A phenylalanine on a strand of the target, a Halobacillus transglycosylase, meets three side chains from one helix of a 77-residue minibinder. Around it lie the target's N-terminal segment and arginine-rich helices.

Target sequence: MKVTCDDGCKKEFNIPNLISSYINDDVERTFFRCPACGQEYDSFYTNSQAREIRTQVNKLRSKSKLSDKEERKLRLYTDNLQAIMASLREEYGAR

Starting binder: QIVFDFKKNAIKFIRAVPFFLWLGGDGGSIKNERAKRAYNFAVSFLERFKNEEDFEDIDEEEFEEFVEVIEEFIEIQ

Modelled complex:
Amino acid sequence: MKVTCDDGCKKEFNIPNLISSYINDDVERTFFRCPACGQEYDSFYTNSQAREIRTQVNKLRSKSKLSDKEERKLRLYTDNLQAIMASLREEYGAR
Amino acid sequence: QIVFDFKKNAIKFIRAVPFFLWLGGDGGSIKNERAKRAYNFAVSFLERFKNEEDFEDIDEEEFEEFVEVIEEFIEIQ
């Protein structure tokens, strides 16, 4: 499926492999570039807190059944992770 | 009956699908059945999208379930 480089050259391109790199000591950015003009398109951002929460989410998701308490924890972790991602995107996404 | 406009929604999926895959880490360790199906779908979706493959053979029920999951992550509301 091709997408249009709306923010850059207006050419259609296939979305290439995603790139992940640290933008400082703590925050990692995942994005892709238009192969024709280099216009960058952000996918998501993570930081140390998000990575710690991912560890807890994965511990819960490694269980085939969750208790009611564990289900509430998973939802809380997921909500916190979404809030962190929103804050990171707001802080770094315009750059 | 379900007609998905991938071009119109491409940016939403590119924000959500890679994040969802990141969240899953090593998909092999996921034992929760619902989470495993969503992870596997996300992998297949990203590969098809990058390779210009059609989505004509997608299980409509599985696709609708996946769309509900990724809409939660597309934009923080």

All structures and effects described here come from a structural model, so they are plausible predictions that no measurement has checked.

## Positions 23 and 76

What does L23D+I76T do, given that L23 contacts target R54, V57 and N58, while I76 grazes target R89? It is expected to reduce affinity sharply. No reliable pose emerges, but putting a charge where leucine packed may be costly.

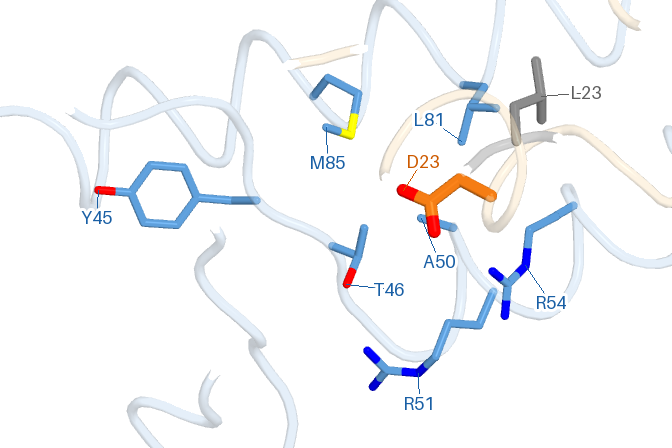
L23D overlaid on the earlier pose near target R54 and L81, with the old side chain gray, the new orange and target residues blue. These views use one predicted model apiece and draw its polar contacts as dashes; the discussion ignores those that don't recur across predictions.

## Positions 13 and 19

In helix 2, F13 has no lasting contact, while F19 rests against target F44, L81 and M85. How does F13H+F19Q fare? The pair is predicted to be helpful, and this mutant becomes the working design. The pose shifts, and Q19 keeps target F44 and M85 while hydrogen-bonding to R89, suggesting that an amide suits this partly polar edge.

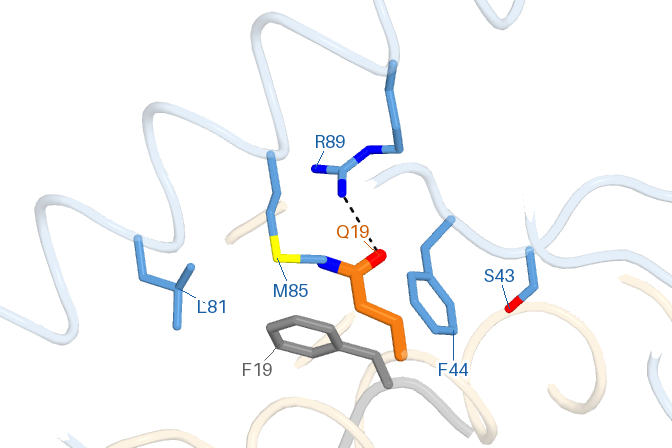
F19Q beside target F44, M85 and R89.

## Positions 18, 52 and 73

What about P18A+E52G+F73Y, where P18 touches target L18, S43 and F44, E52 touches target N14, and F73 now lacks a steady partner? It is expected to enhance affinity and is carried forward. In a shifted pose, A18 retains target F44 and G52 bonds to target M1's backbone. Y73 reaches target R61, T78 and Q82, possibly anchoring helix 4, though the credit cannot be divided.

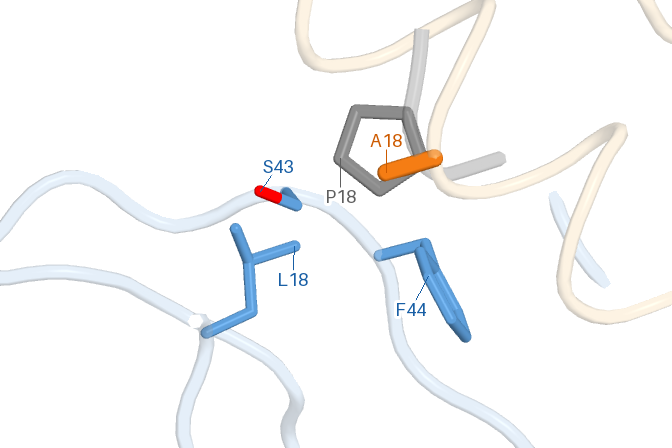
P18A beside target L18, S43 and F44.

## Positions 15 and 48

Binder R15 contacts target D42 and S43 close to R89, and binder R48 bonds to target M1's backbone. What follows from R15A+R48K? Predicted to be helpful, both replacements join the working design. A15 still meets target S43, and K48 keeps the backbone bond. Relief of repulsion from target R89 is a likely reason.

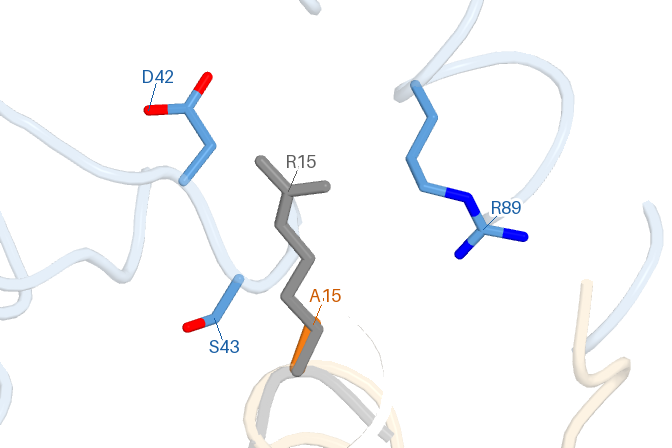
R15A near target D42, S43 and R89.

## Positions 15, 18 and 52

How does A15N+A18V+G52E compare, with A15 on target S43, A18 on target F44, and G52 bonded to target M1 and N14? It is predicted to be very harmful. N15 adds hydrogen bonds, V18 packs more widely and E52 pairs with target K2, yet contacts with target E12, F32 and A50 disappear. Larger side chains may keep helix 2 from settling.

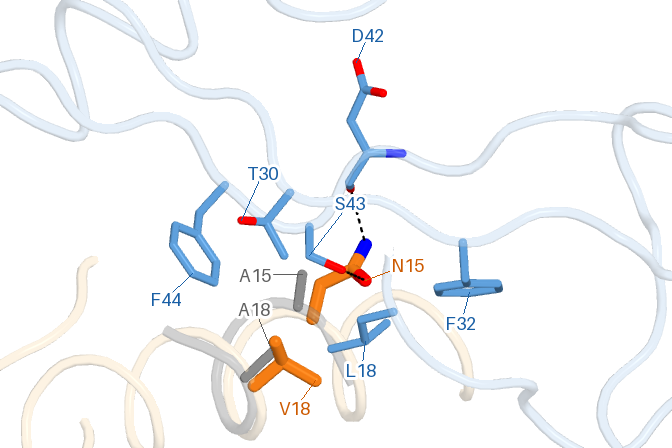
A18V and A15N facing target L18, D42, S43 and F44.

## Positions 10, 29 and 35

A10 only brushes target V3, as S29 and A35 do target R61. What comes of A10K+S29K+A35E? This mutant is expected to enhance affinity and becomes the working design. K10 lies against target V3 and hydrogen-bonds to target K2's backbone, while E35 forms a salt bridge with target R61. Either could explain the gain, and K29 remains peripheral.

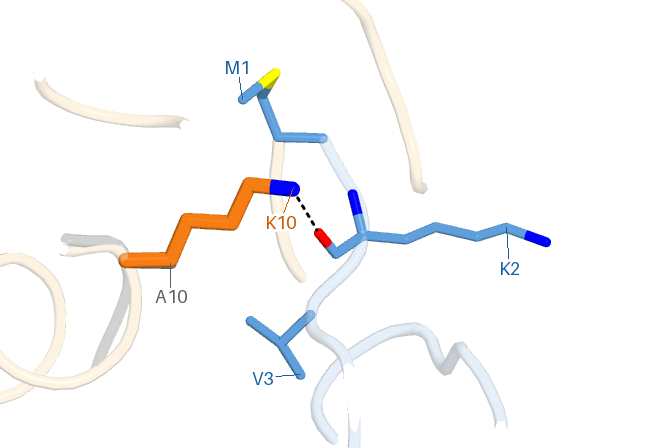
A10K beside target M1, K2 and V3.

## Positions 49, 73 and 74

What happens with F49Y+Y73D+I74L, when F49 covers target M1, V3 and I15, Y73 meets target R61, T78 and Q82, and I74 skims Q82? A large loss of affinity is expected. The pose moves, and Y49 and D73 lose those partners. Added polarity may disfavor packing at both patches.

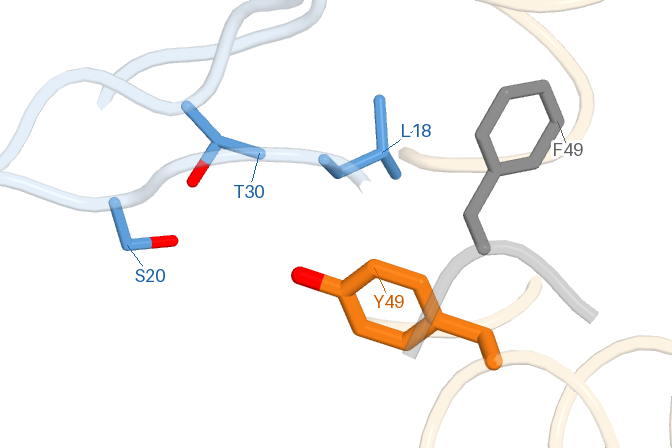
F49Y near target L18, S20 and T30, with the old binder overlaid on the new pose.

## Positions 19 and 73

Q19 contacts target F44, M85 and R89, and Y73 lies against target R61 and T78. Where does Q19I+Y73L lead? It is predicted to be severely harmful. No dependable pose results, though losing glutamine's hydrogen bond and tyrosine's broad ring could both matter.

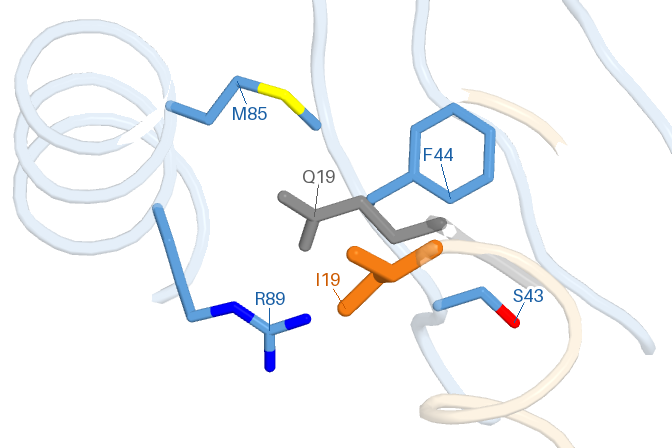
Q19I near target F44, M85 and R89.

## Positions 15, 18 and 52 again

And A15H+A18V+G52I, replacing the alanines on target S43 and F44 and a glycine now at the interface's fringe? Affinity is expected to fall steeply. Without a trustworthy pose the cause is uncertain, but crowding would fit both mutants that carry A18V.

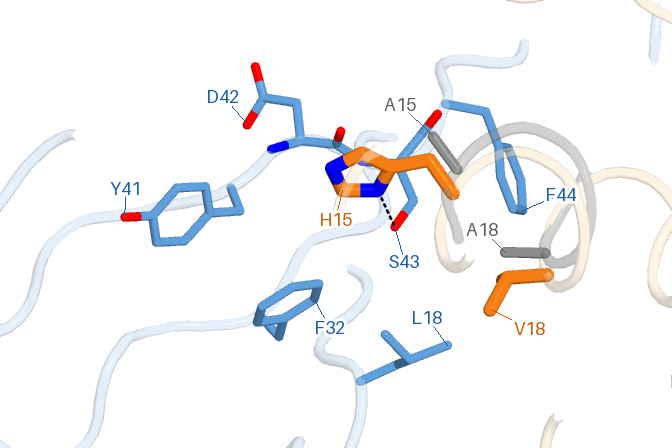
A15H and A18V near target D42, S43 and F44.

## Positions 10 and 53

K10 engages target K2 and V3, while loop residue E53 bonds to target M1's backbone. What does K10F+E53R change? It is predicted to be strongly harmful. R53 preserves the backbone bond, and F10 meets target M1 and V3. The ring cannot supply lysine's hydrogen bond, which may contribute.

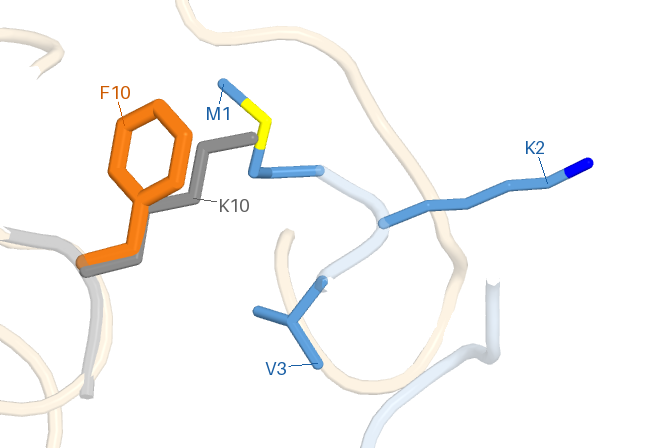
K10F beside target M1, K2 and V3.

## Positions 49 and 74

How does F49M+I74V turn out, with F49 of helix 3 on target M1, V3 and I15, and I74 hardly reaching target Q82? It is expected to reduce affinity. V74 stays marginal and M49 loses target V3, suggesting that a flexible chain fills this patch less well than a ring.

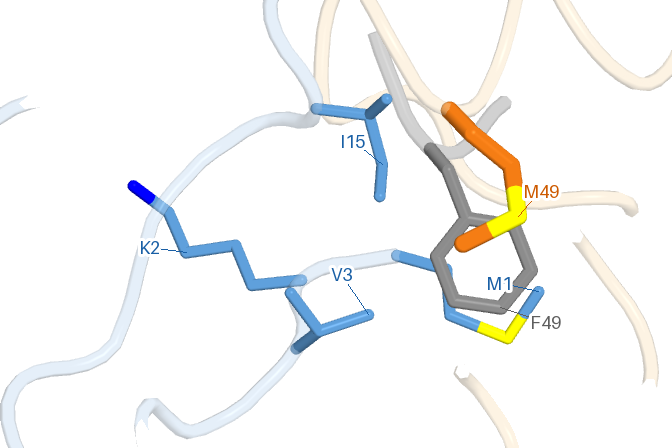
F49M against target M1, V3 and I15.

## Positions 31 and 50

Loop residue K31 runs along target R61 to S64, and K50 contacts target I15 and N17. What is the effect of K31I+K50M? It is predicted to be harmless but no improvement, so the working design stands. Both positions keep their packing while losing hydrogen bonds to target R61 and N17. Those bonds may be dispensable, or offset by new ones elsewhere.

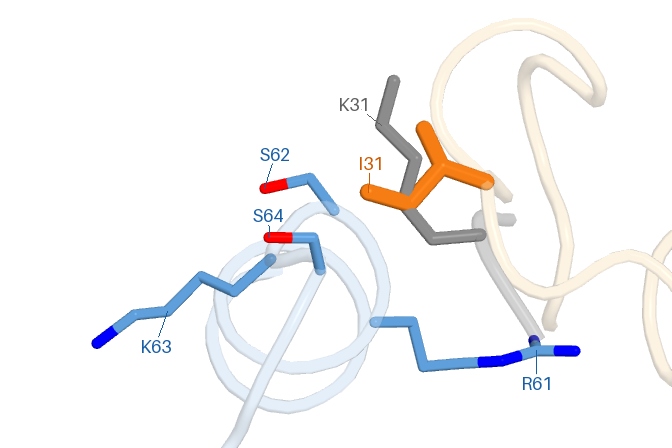
K31I along target R61, S62, K63 and S64.

## Positions 10, 52 and 53

What of K10W+G52M+E53I, where K10 holds target K2 and V3, G52 makes glancing contact, and E53 bonds to target M1? This mutant is expected to reduce affinity greatly. W10 touches target M1 and V3, and M52 target N14, but hydrogen bonds from binder positions 10, 48, 49 and 53 vanish. Hydrophobic bulk seems a poor substitute for them.

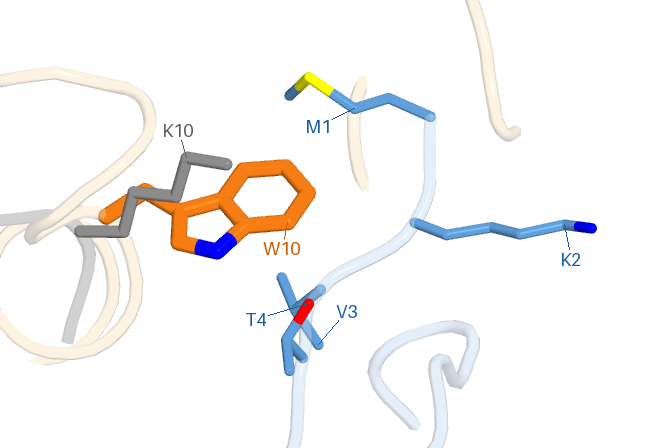
K10W beside target M1, K2, V3 and T4.

## Positions 29 and 72

K29 scarcely reaches target R61 and S62, while E72 has a backbone hydrogen bond to target R75. How does K29F+E72D perform? It is predicted to be harmful. F29 gains target V57 and R61, but D72 disengages and binder L23 loses its contacts, perhaps outweighing the new packing.

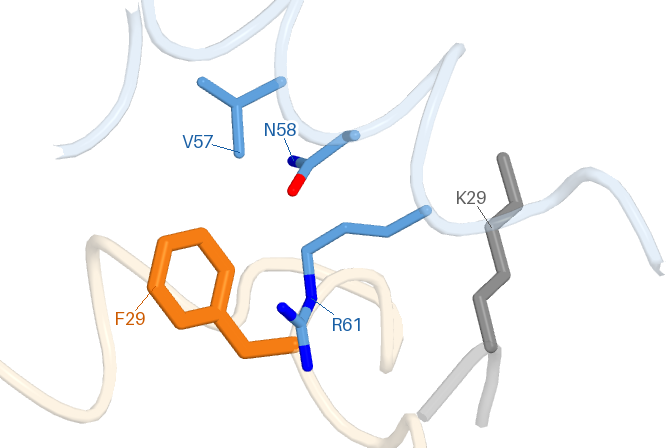
K29F near target V57, N58 and R61, with the old binder overlaid on the new pose.

## Positions 14 and 73

With I14 on target I15 and Y73 on target R61 and T78, what does I14M+Y73W bring? A marked drop in affinity is expected. M14 keeps its partner, whereas W73 retains only the backbone bond to target Q82. The larger ring may fit poorly, although its effect is not isolated.

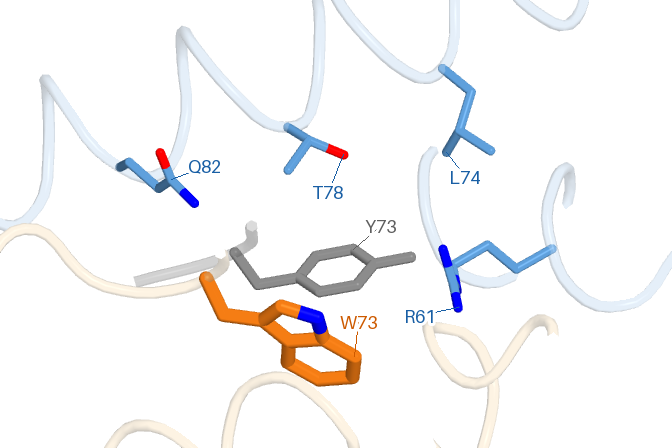
Y73W among target R61, T78 and Q82.

## Positions 49 and 71

F49 spans target M1, V3 and I15, and E71 just grazes target Q82. What results from F49L+E71F? The pair is expected to reduce affinity. F71 adds little contact, and L49, like methionine, misses target V3, probably because it lacks the ring's breadth.

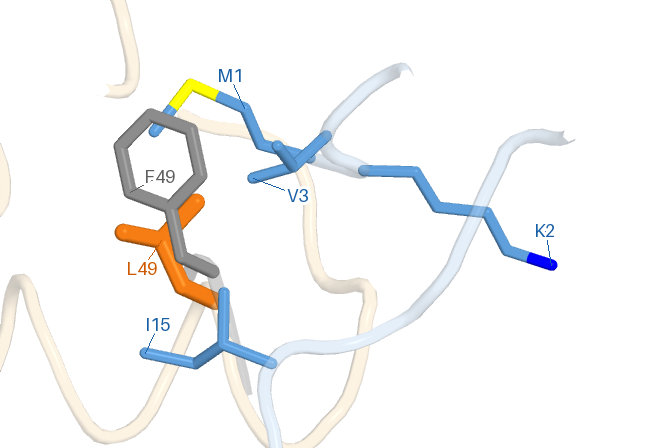
F49L against target M1, V3 and I15.

## Positions 35 and 49

How about E35G+F49V, which alters the salt bridge to target R61 and that same hydrophobic patch? It is predicted to be highly harmful. The bridge disappears, and V49 loses target V3 and the backbone bond to target I15. Glycine and valine may also destabilize helix 3.

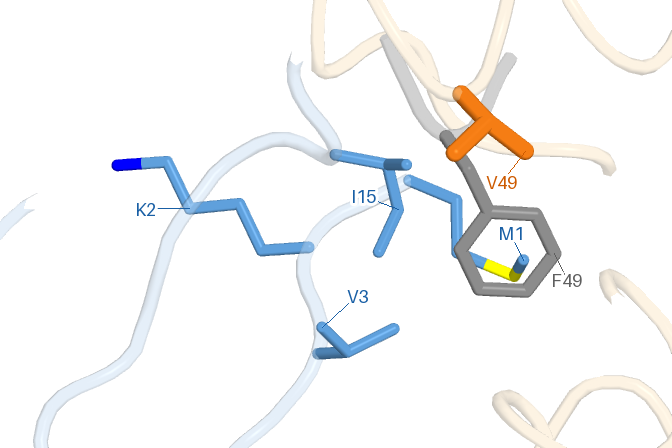
F49V beside target M1, V3 and I15.

## Positions 31 and 73

K31 follows target R61 to S64, and Y73 contacts target R61, T78 and Q82. What does K31L+Y73F do? It is expected to reduce affinity substantially. Both new residues make only faint contact, and binder L23 loses its partners. Since isoleucine was tolerated at 31, the missing hydroxyl is a reasonable suspect, though leucine may contribute.

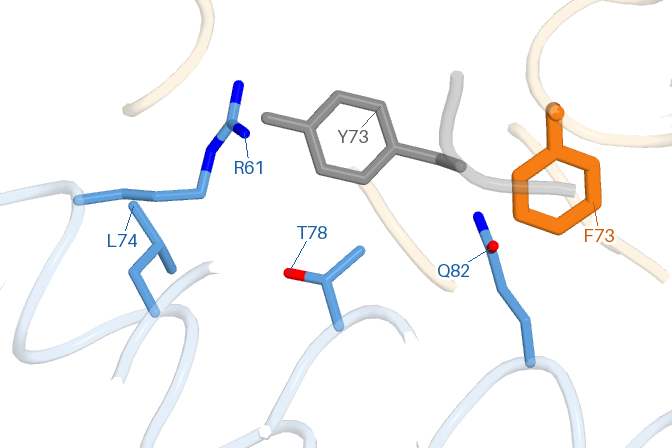
Y73F among target R61, T78 and Q82.

## What the target wants

The best design, predicted to bind far better than the start, carries F13H+F19Q, P18A+E52G+F73Y, R15A+R48K and A10K+S29K+A35E.

Its sequence: QIVFDFKKNKIKHIAAVAQFLWLGGDGGKIKNEREKRAYNFAVSFLEKFKNGEDFEDIDEEEFEEFVEVIEEYIEIQ

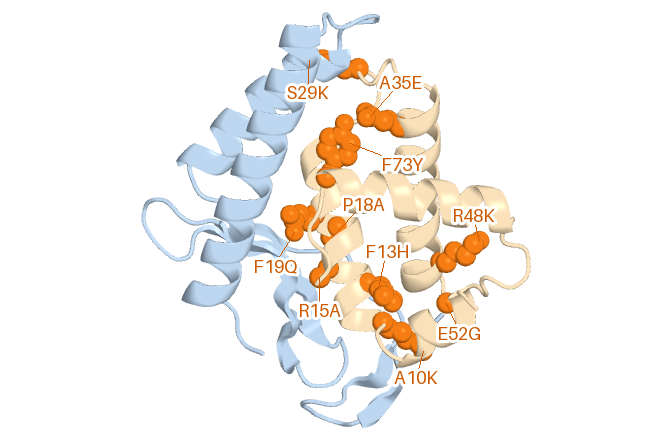
The final complex, with the target pale blue, the binder pale orange and side chains that differ from the start as orange spheres.

Because replacements always came in groups, each preference is an inference. On binder helix 2, the predictions favor hydrophobic I11, I14, W22 and L23, small residues at 15 and 18 against target S43 and F44, and side chains that both pack and hydrogen-bond, K10 and Q19. Elsewhere they favor phenylalanine at 49 across target M1, V3 and I15, with tyrosine at 73 and an acid at 35 meeting target R61.

They disfavor a positive charge near target R89, aspartate at binder position 23, bulk at 15 and 18, aromatic rings at 10, and every tested departure from F49 or Y73.